Side-chain replacements in a minibinder against a bacterial nucleosidase

The target is bacterial 5'-methylthioadenosine/S-adenosylhomocysteine nucleosidase, an enzyme that releases adenine from both of these metabolites. The site consists of two stretches that each run from a helix into a loop, one rich in acidic residues, the other presenting histidine, proline and alanine.

Target sequence: MIYIVMALKSEAQAFFDKYKLTKIKLGKYTLYNDETKKIIVSGMGVINAREATQCLINHYDISDEDIYMNIGICGADKQYEIGSLLEIGEVVYKNIHHPFKEHKKSITCVDEAMSEAKYALVDMESYGFLDAVTHSPAIKHFHILKIVSDHFEPQNVTKELAKSLIFKVINDINLLIHKKER

Starting binder, a helical protein of 94 residues: HKTARELFEELQRQIGRFREFIEKWLEKAKNGQDTDFSPEEFEANVRQFIAKILNRFRRWMARNAGTSSGEDKAEQAYYLRRLEEMGRELLEML

Here is the predicted structure of the unmutated complex.
Amino acid sequence: MIYIVMALKSEAQAFFDKYKLTKIKLGKYTLYNDETKKIIVSGMGVINAREATQCLINHYDISDEDIYMNIGICGADKQYEIGSLLEIGEVVYKNIHHPFKEHKKSITCVDEAMSEAKYALVDMESYGFLDAVTHSPAIKHFHILKIVSDHFEPQNVTKELAKSLIFKVINDINLLIHKKER
Amino acid sequence: HKTARELFEELQRQIGRFREFIEKWLEKAKNGQDTDFSPEEFEANVRQFIAKILNRFRRWMARNAGTSSGEDKAEQAYYLRRLEEMGRELLEML
């Protein structure tokens, strides 16, 4: 099973437009399911991402073939093009470095939207997901994928833009997921 | 659909990863380092994991009872006893 944690319904809409997903209620959450994937919309921020991820971990049995994913948008400096799909291997939160995969990008997780070019990559959820999965050692496979939405101009990120950016790379996301199932 | 042996081997690997997690926690606690869990919270987490592992194998056994021979059931009972023993060994580390 592939478990996908996404912060916003506008981000998840790319998957809703691509796939025929059915709704299942899980506590306060709605899951969007097919035969291969379960998508949960967490809400923005570290706490919401952590709680949604932990809800999946608590409810479902963990198998070695299961994959846990955080997928969403991020802010980036101008070395990265808008729409770039990036795999994360380190999350920095409150100046603490949390490496988990070699030769992948480092992202700074922040509690508020960033309008200054202070870091190379910025999001608001990655640490919440990472904290949950790394404290559940039965989980064998987890990944963080981010799509560049802005160059520290978060006011320019609309619901339509977020969906469109993820939809444009959704086939690439699937190829990465299938490669990692091996 | 996993066989009894395949499920046992998977759960054994999950126990192995949890054992490594316990060893790291104990090393931090021994060295006076900050740990993510109090001793009480950590023991509760270990007990919850063990219960989850055993209940998963018991649910698998119940689901497959109608198609299991006497020899199959004896093998399954052996695997369950092995998982119970590995669970006790995890708790003995604490």

Every structure and every effect on binding described here comes from computation, not experiment. Each trial modifies the best design so far, and replacements carry forward only when the variant outranks it.

1. Asparagine goes in place of Phe49, which sits in the binder's second helix and rests against target Ala138. The prediction is an improvement over the start, and the replacement is kept. Asn49 only grazes target His135, while binder Arg17 settles against target Pro137 and binder Asp36 nears the like-charged target Asp131. Removing the bulky ring may let neighboring residues seat better.

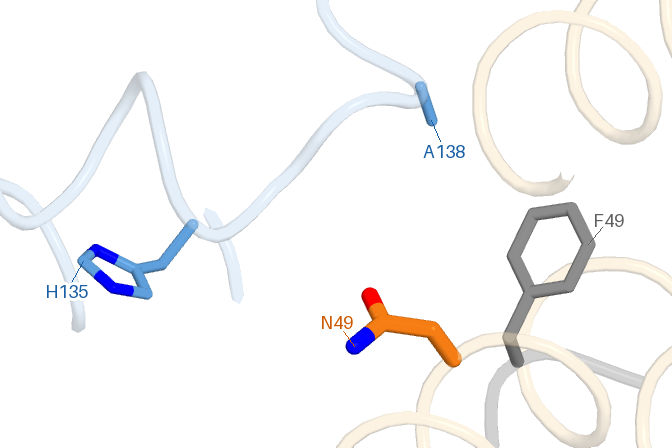
Asparagine (orange) in place of binder Phe49 (gray), with target His135 and Ala138 (blue). Only one of the repeated predictions is pictured each time, with dashes for its possible hydrogen bonds; only those that persist from model to model count as bonds in the text.

2. Arginine goes in place of Gln14, a first-helix residue that hydrogen-bonds to the backbone of target Ile62 and touches target Ala138. The computed effect is strongly unfavorable, so glutamine stays. The variant cannot be placed reliably on the target. Glutamine bridges both stretches of the site, and a longer, charged side chain probably does not fit there.

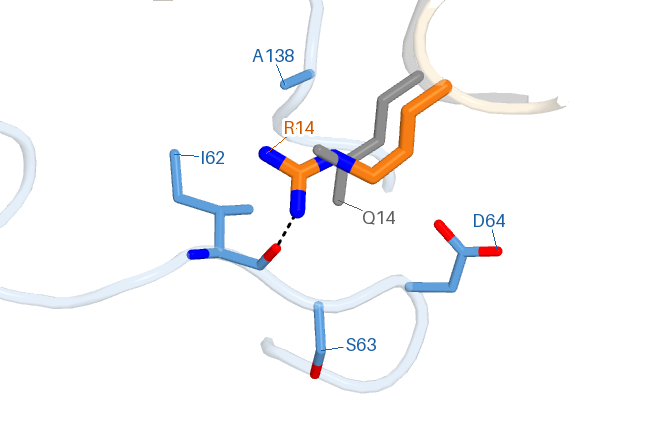
Arginine in place of binder Gln14, with target Ile62, Ser63, Asp64 and Ala138.

3. The binder takes serine in place of Phe21 and alanine in place of Asn45. Phe21, in the first helix, lies against target His135 and Pro137, while Asn45, in the second, brushes that histidine. The pair renders the binder far less sticky in the model and is dropped. No dependable binding arrangement emerges. Loss of the ring is the likelier cause, though neither replacement is tested alone.

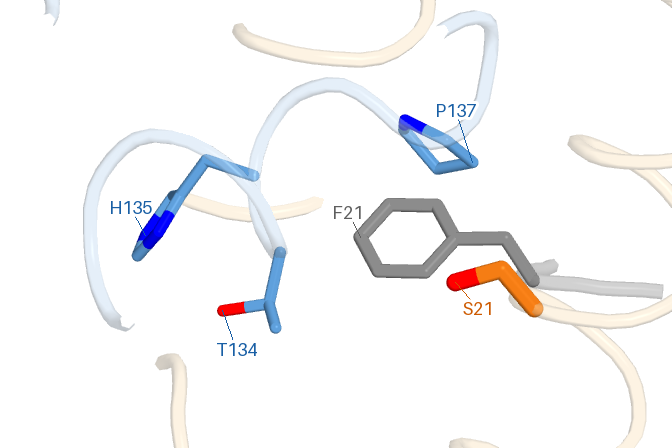
Serine in place of binder Phe21, with target Thr134, His135 and Pro137.

4. This trial puts leucine in place of Lys2 and arginine in place of Gln48. Lys2, near the binder's amino terminus, forms a salt bridge with target Glu65, and second-helix Gln48 skims target Asn58. The computed interface is worse than that of the best design so far, and neither is kept. Leu2 finds no lasting partner and Arg48 still only skims the asparagine, which suggests that the lost salt bridge matters.

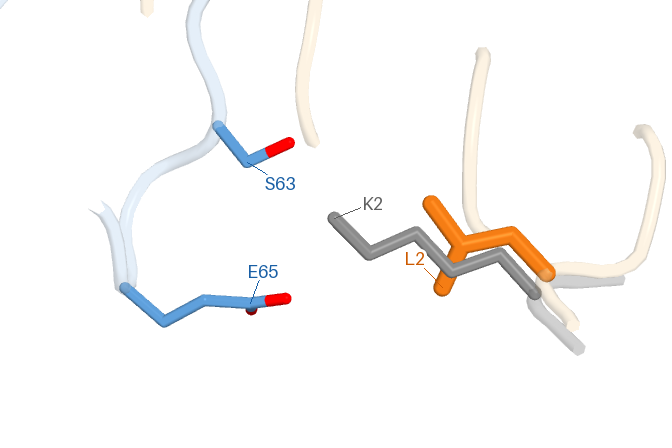
Leucine in place of binder Lys2, with target Ser63 and Glu65.

5. The first helix receives aspartate in place of Glu10 and arginine in place of Phe21, the ring against target His135 and Pro137. Glu10 touches target Ser63 and Asp64 and hydrogen-bonds to the latter's backbone, despite the negative charges nearby. Predicted binding deteriorates sharply, and both are discarded. With two changes and no trustworthy complex, this trial cannot apportion the loss.

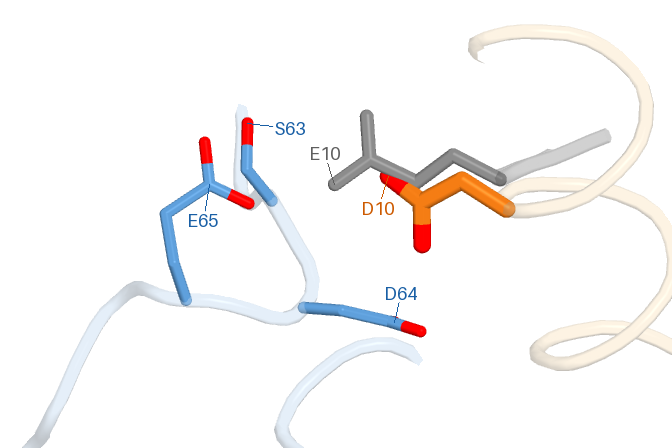
Aspartate in place of binder Glu10, with target Ser63, Asp64 and Glu65.

6. Serine in place of Glu10, beside the target's acidic loop, accompanies methionine in place of Phe18, a first-helix contact for target Pro137. A large impairment is predicted, and the pair is set aside. The binder's position becomes uncertain. Serine may be too short to make glutamate's contacts, although its effect is mixed with methionine's.

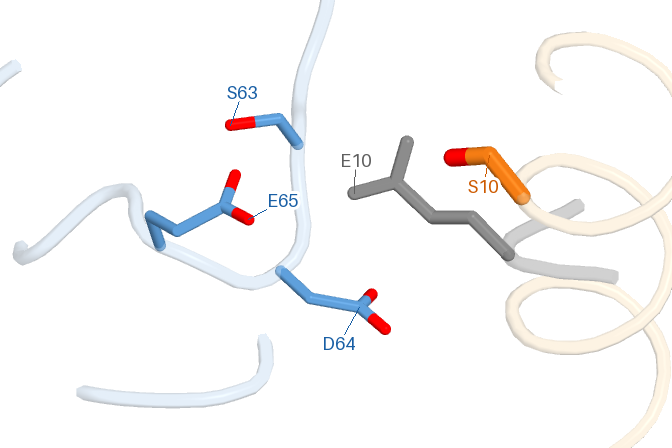
Serine in place of binder Glu10, with target Ser63, Asp64 and Glu65.

7. Aspartate in place of Glu10 now comes alone, shortening the side chain that touches target Ser63 and Asp64. The modelled effect is strongly unfavorable, so glutamate remains. Asp10 loses the packing and the backbone hydrogen bond, yet stays near the negative charges of target Asp64 and Glu65. Reach appears to matter, and this replacement could by itself account for trial 5.

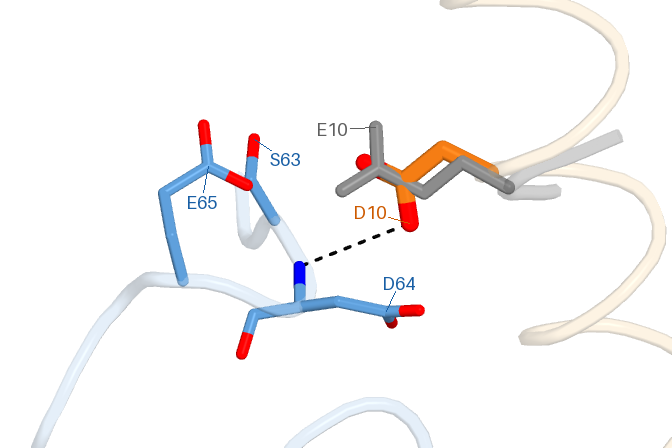
Aspartate in place of binder Glu10, beside target Ser63, Asp64 and Glu65.

8. The binder takes glutamine in place of Phe21 and histidine in place of Asp36. Both old residues touch target His135, and Asp36, in a loop, also hydrogen-bonds to it while lying near target Asp131. The variant is predicted to be much less sticky and is dropped. Gln21 bonds to the backbone of target Thr134, and His36 bonds to target Asp131 while touching both it and target His135. These gains apparently cannot offset the lost ring packing and original hydrogen bond.

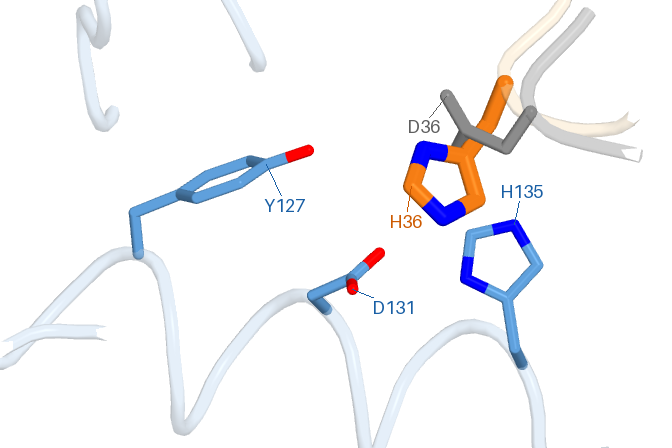
Histidine in place of binder Asp36, with target Tyr127, Asp131 and His135.

9. Valine goes in place of Gln14, which bonds to the backbone of target Ile62, and isoleucine in place of Phe21, which covers target His135 and Pro137. The computed interface ranks far below the best design so far, and neither is retained. No reliable complex results. Valine's side chain cannot hydrogen-bond and isoleucine has no flat face, so either could be responsible.

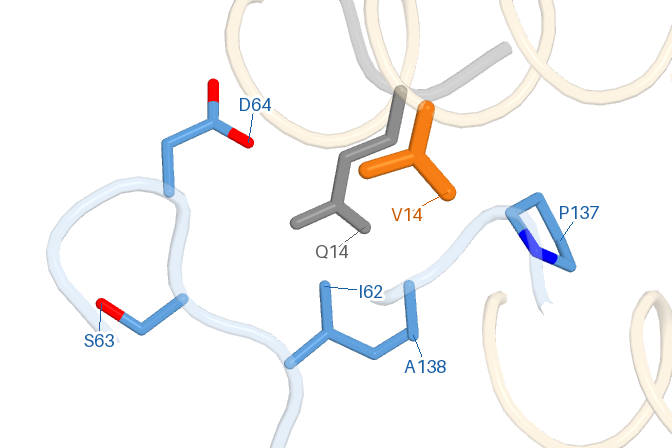
Valine in place of binder Gln14, with target Ile62, Ser63, Asp64, Pro137 and Ala138.

10. The loop after the binder's first helix receives proline in place of Thr35, which has no regular target partner, and leucine in place of Phe37, which leans on target His135. Predicted binding improves, and both carry forward. Leu37 keeps the histidine contact and Pro35 makes none of its own, so the contacts do not explain the gain. Proline might stiffen the loop, or leucine might fit more easily.

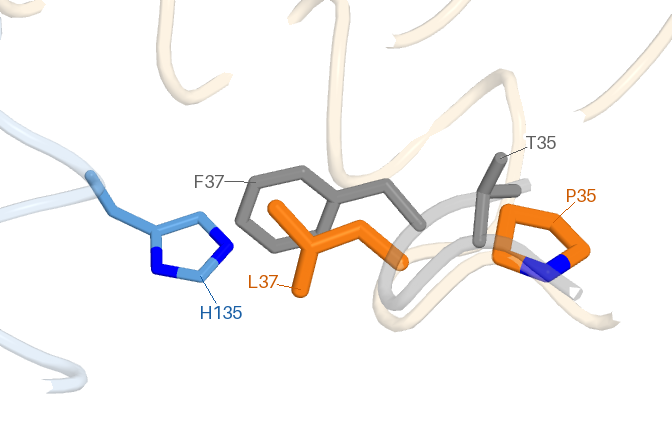
Leucine in place of binder Phe37 and proline in place of binder Thr35, with target His135.

11. Methionine goes in place of Phe18, whose ring now touches target Pro137 and Ala138. An improvement is predicted, and methionine is kept. Met18 retains the proline contact, binder Asn49 gains a hydrogen bond to the backbone of target His135, and binder Lys52 meets target Ile62, although binder Arg17 stops packing against the proline. A flexible side chain may let the helices settle better. The result also points to Ser10 as the likely problem in trial 6.

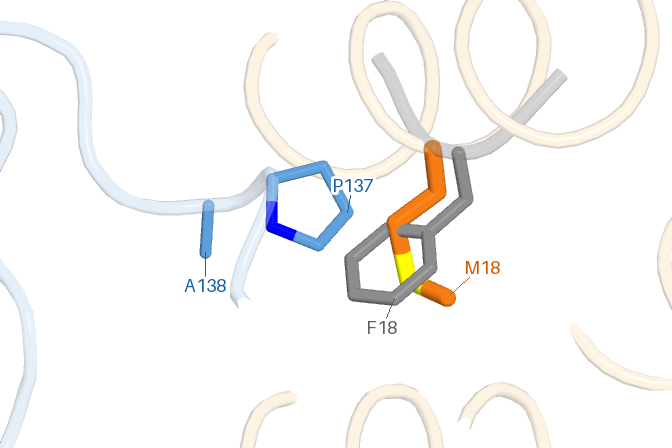
Methionine in place of binder Phe18, with target Pro137 and Ala138.

12. The second helix takes phenylalanine in place of Asn49 and glutamine in place of Arg56. Asn49 bonds to the backbone of target His135. Arg56 lies along target Asp61 and Ser63, hydrogen-bonding to that serine and the backbone of target Ile62. The computed effect is unfavorable, and both are discarded. Phe49 returns to target Ala138, Gln56 touches only target Asp61, and binder Lys52 loses its bond to the backbone of target Ile57. The lost hydrogen bonds probably outweigh the contacts gained elsewhere.

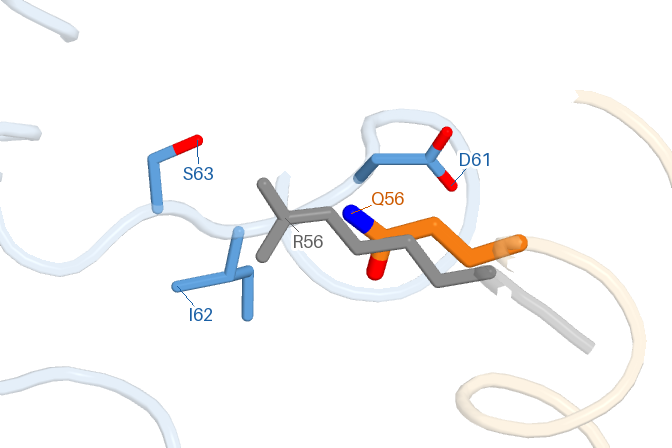
Glutamine in place of binder Arg56, with target Asp61, Ile62 and Ser63.

13. Glutamate goes in place of Arg56, the partner of target Asp61, Ile62 and Ser63. This renders the binder far less sticky in the model, so arginine stays. The variant finds no convincing position. A negative charge is probably repelled by the acidic loop, and glutamate cannot donate hydrogen bonds as arginine does.

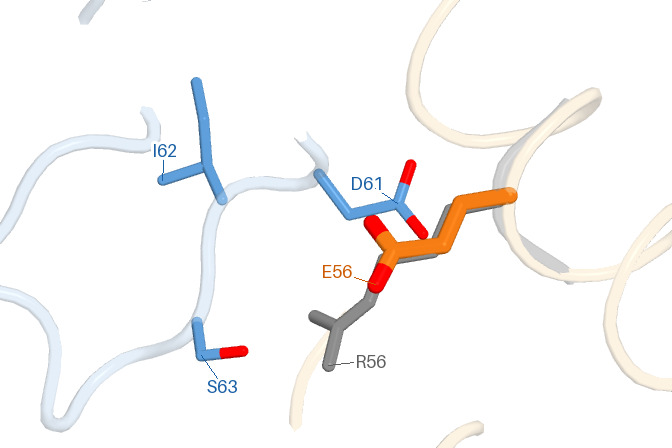
Glutamate in place of binder Arg56, overlaid on the earlier design's position, with target Asp61, Ile62 and Ser63.

14. This trial puts phenylalanine in place of Lys52 and leucine in place of Gly87. Lys52, in the second helix, bonds to the backbones of target Ile57 and Tyr60 and touches target Ile62, while third-helix Gly87 has no consistent target contact. The computed interface is worse than that of the best design so far, and neither is kept. Phe52 rests on target Asn58 and Leu87 remains unengaged. The ring likely cannot make up for lysine's hydrogen bonds, though an indirect effect of leucine is possible.

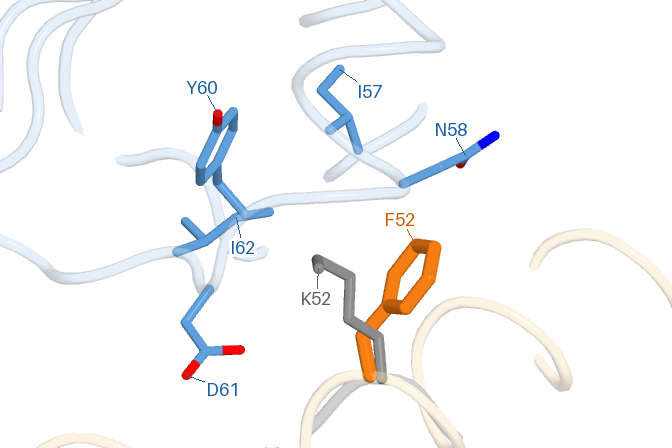
Phenylalanine in place of binder Lys52, with target Ile57, Asn58, Tyr60, Asp61 and Ile62.

15. Tyrosine goes in place of Phe21, against target His135 and Pro137, and aspartate in place of Tyr78, a third-helix residue without a stable target contact. Predicted binding improves, and both are kept. Tyr21 preserves the ring packing and adds a hydrogen bond to the histidine, binder Arg17 packs against the proline again, and Asp78 gains no partner. The added hydroxyl is a plausible cause, but the trial does not isolate it.

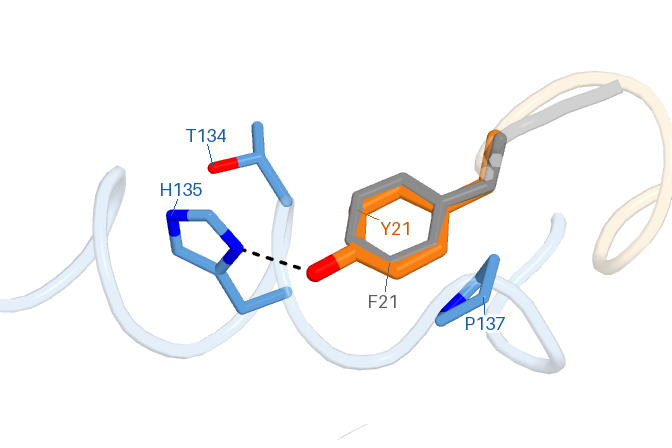
Tyrosine in place of binder Phe21, with target Thr134, His135 and Pro137.

The best design overall comes from trial 15 and carries Met18, Tyr21, Pro35, Leu37, Asn49 and Asp78. Its interface is confidently modelled, and its predicted binding is far better than that of the start.

Final sequence: HKTARELFEELQRQIGRMREYIEKWLEKAKNGQDPDLSPEEFEANVRQNIAKILNRFRRWMARNAGTSSGEDKAEQADYLRRLEEMGRELLEML

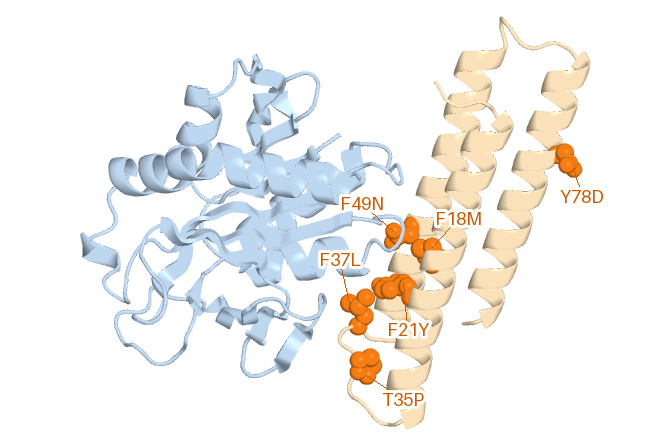
The final complex, with the target pale blue, the binder pale orange and the side chains that differ from the start as orange spheres.

Along the target's acidic stretch, the predictions favor long, positive binder side chains: Lys52 and Arg56 for hydrogen bonds to the backbone, and Lys2 for a salt bridge. Binder Arg13, Arg17 and Arg59 also form salt bridges but are never varied. Binder Glu10 is favored for its apparent reach, despite its charge, and Gln14 as a neutral link between the two stretches.

Around target His135 and Pro137, the predictions favor a binder with an aromatic ring at 21, flexible methionine at 18, a hydrophobic residue at 37, and small hydrogen-bonding residues at 36 and 49, although the evidence for 21, 36 and 37 comes from paired replacements. They argue against shortening Glu10, putting arginine at 14, giving up the ring at 21, placing phenylalanine at 49 or 52, and reversing the charge at 56.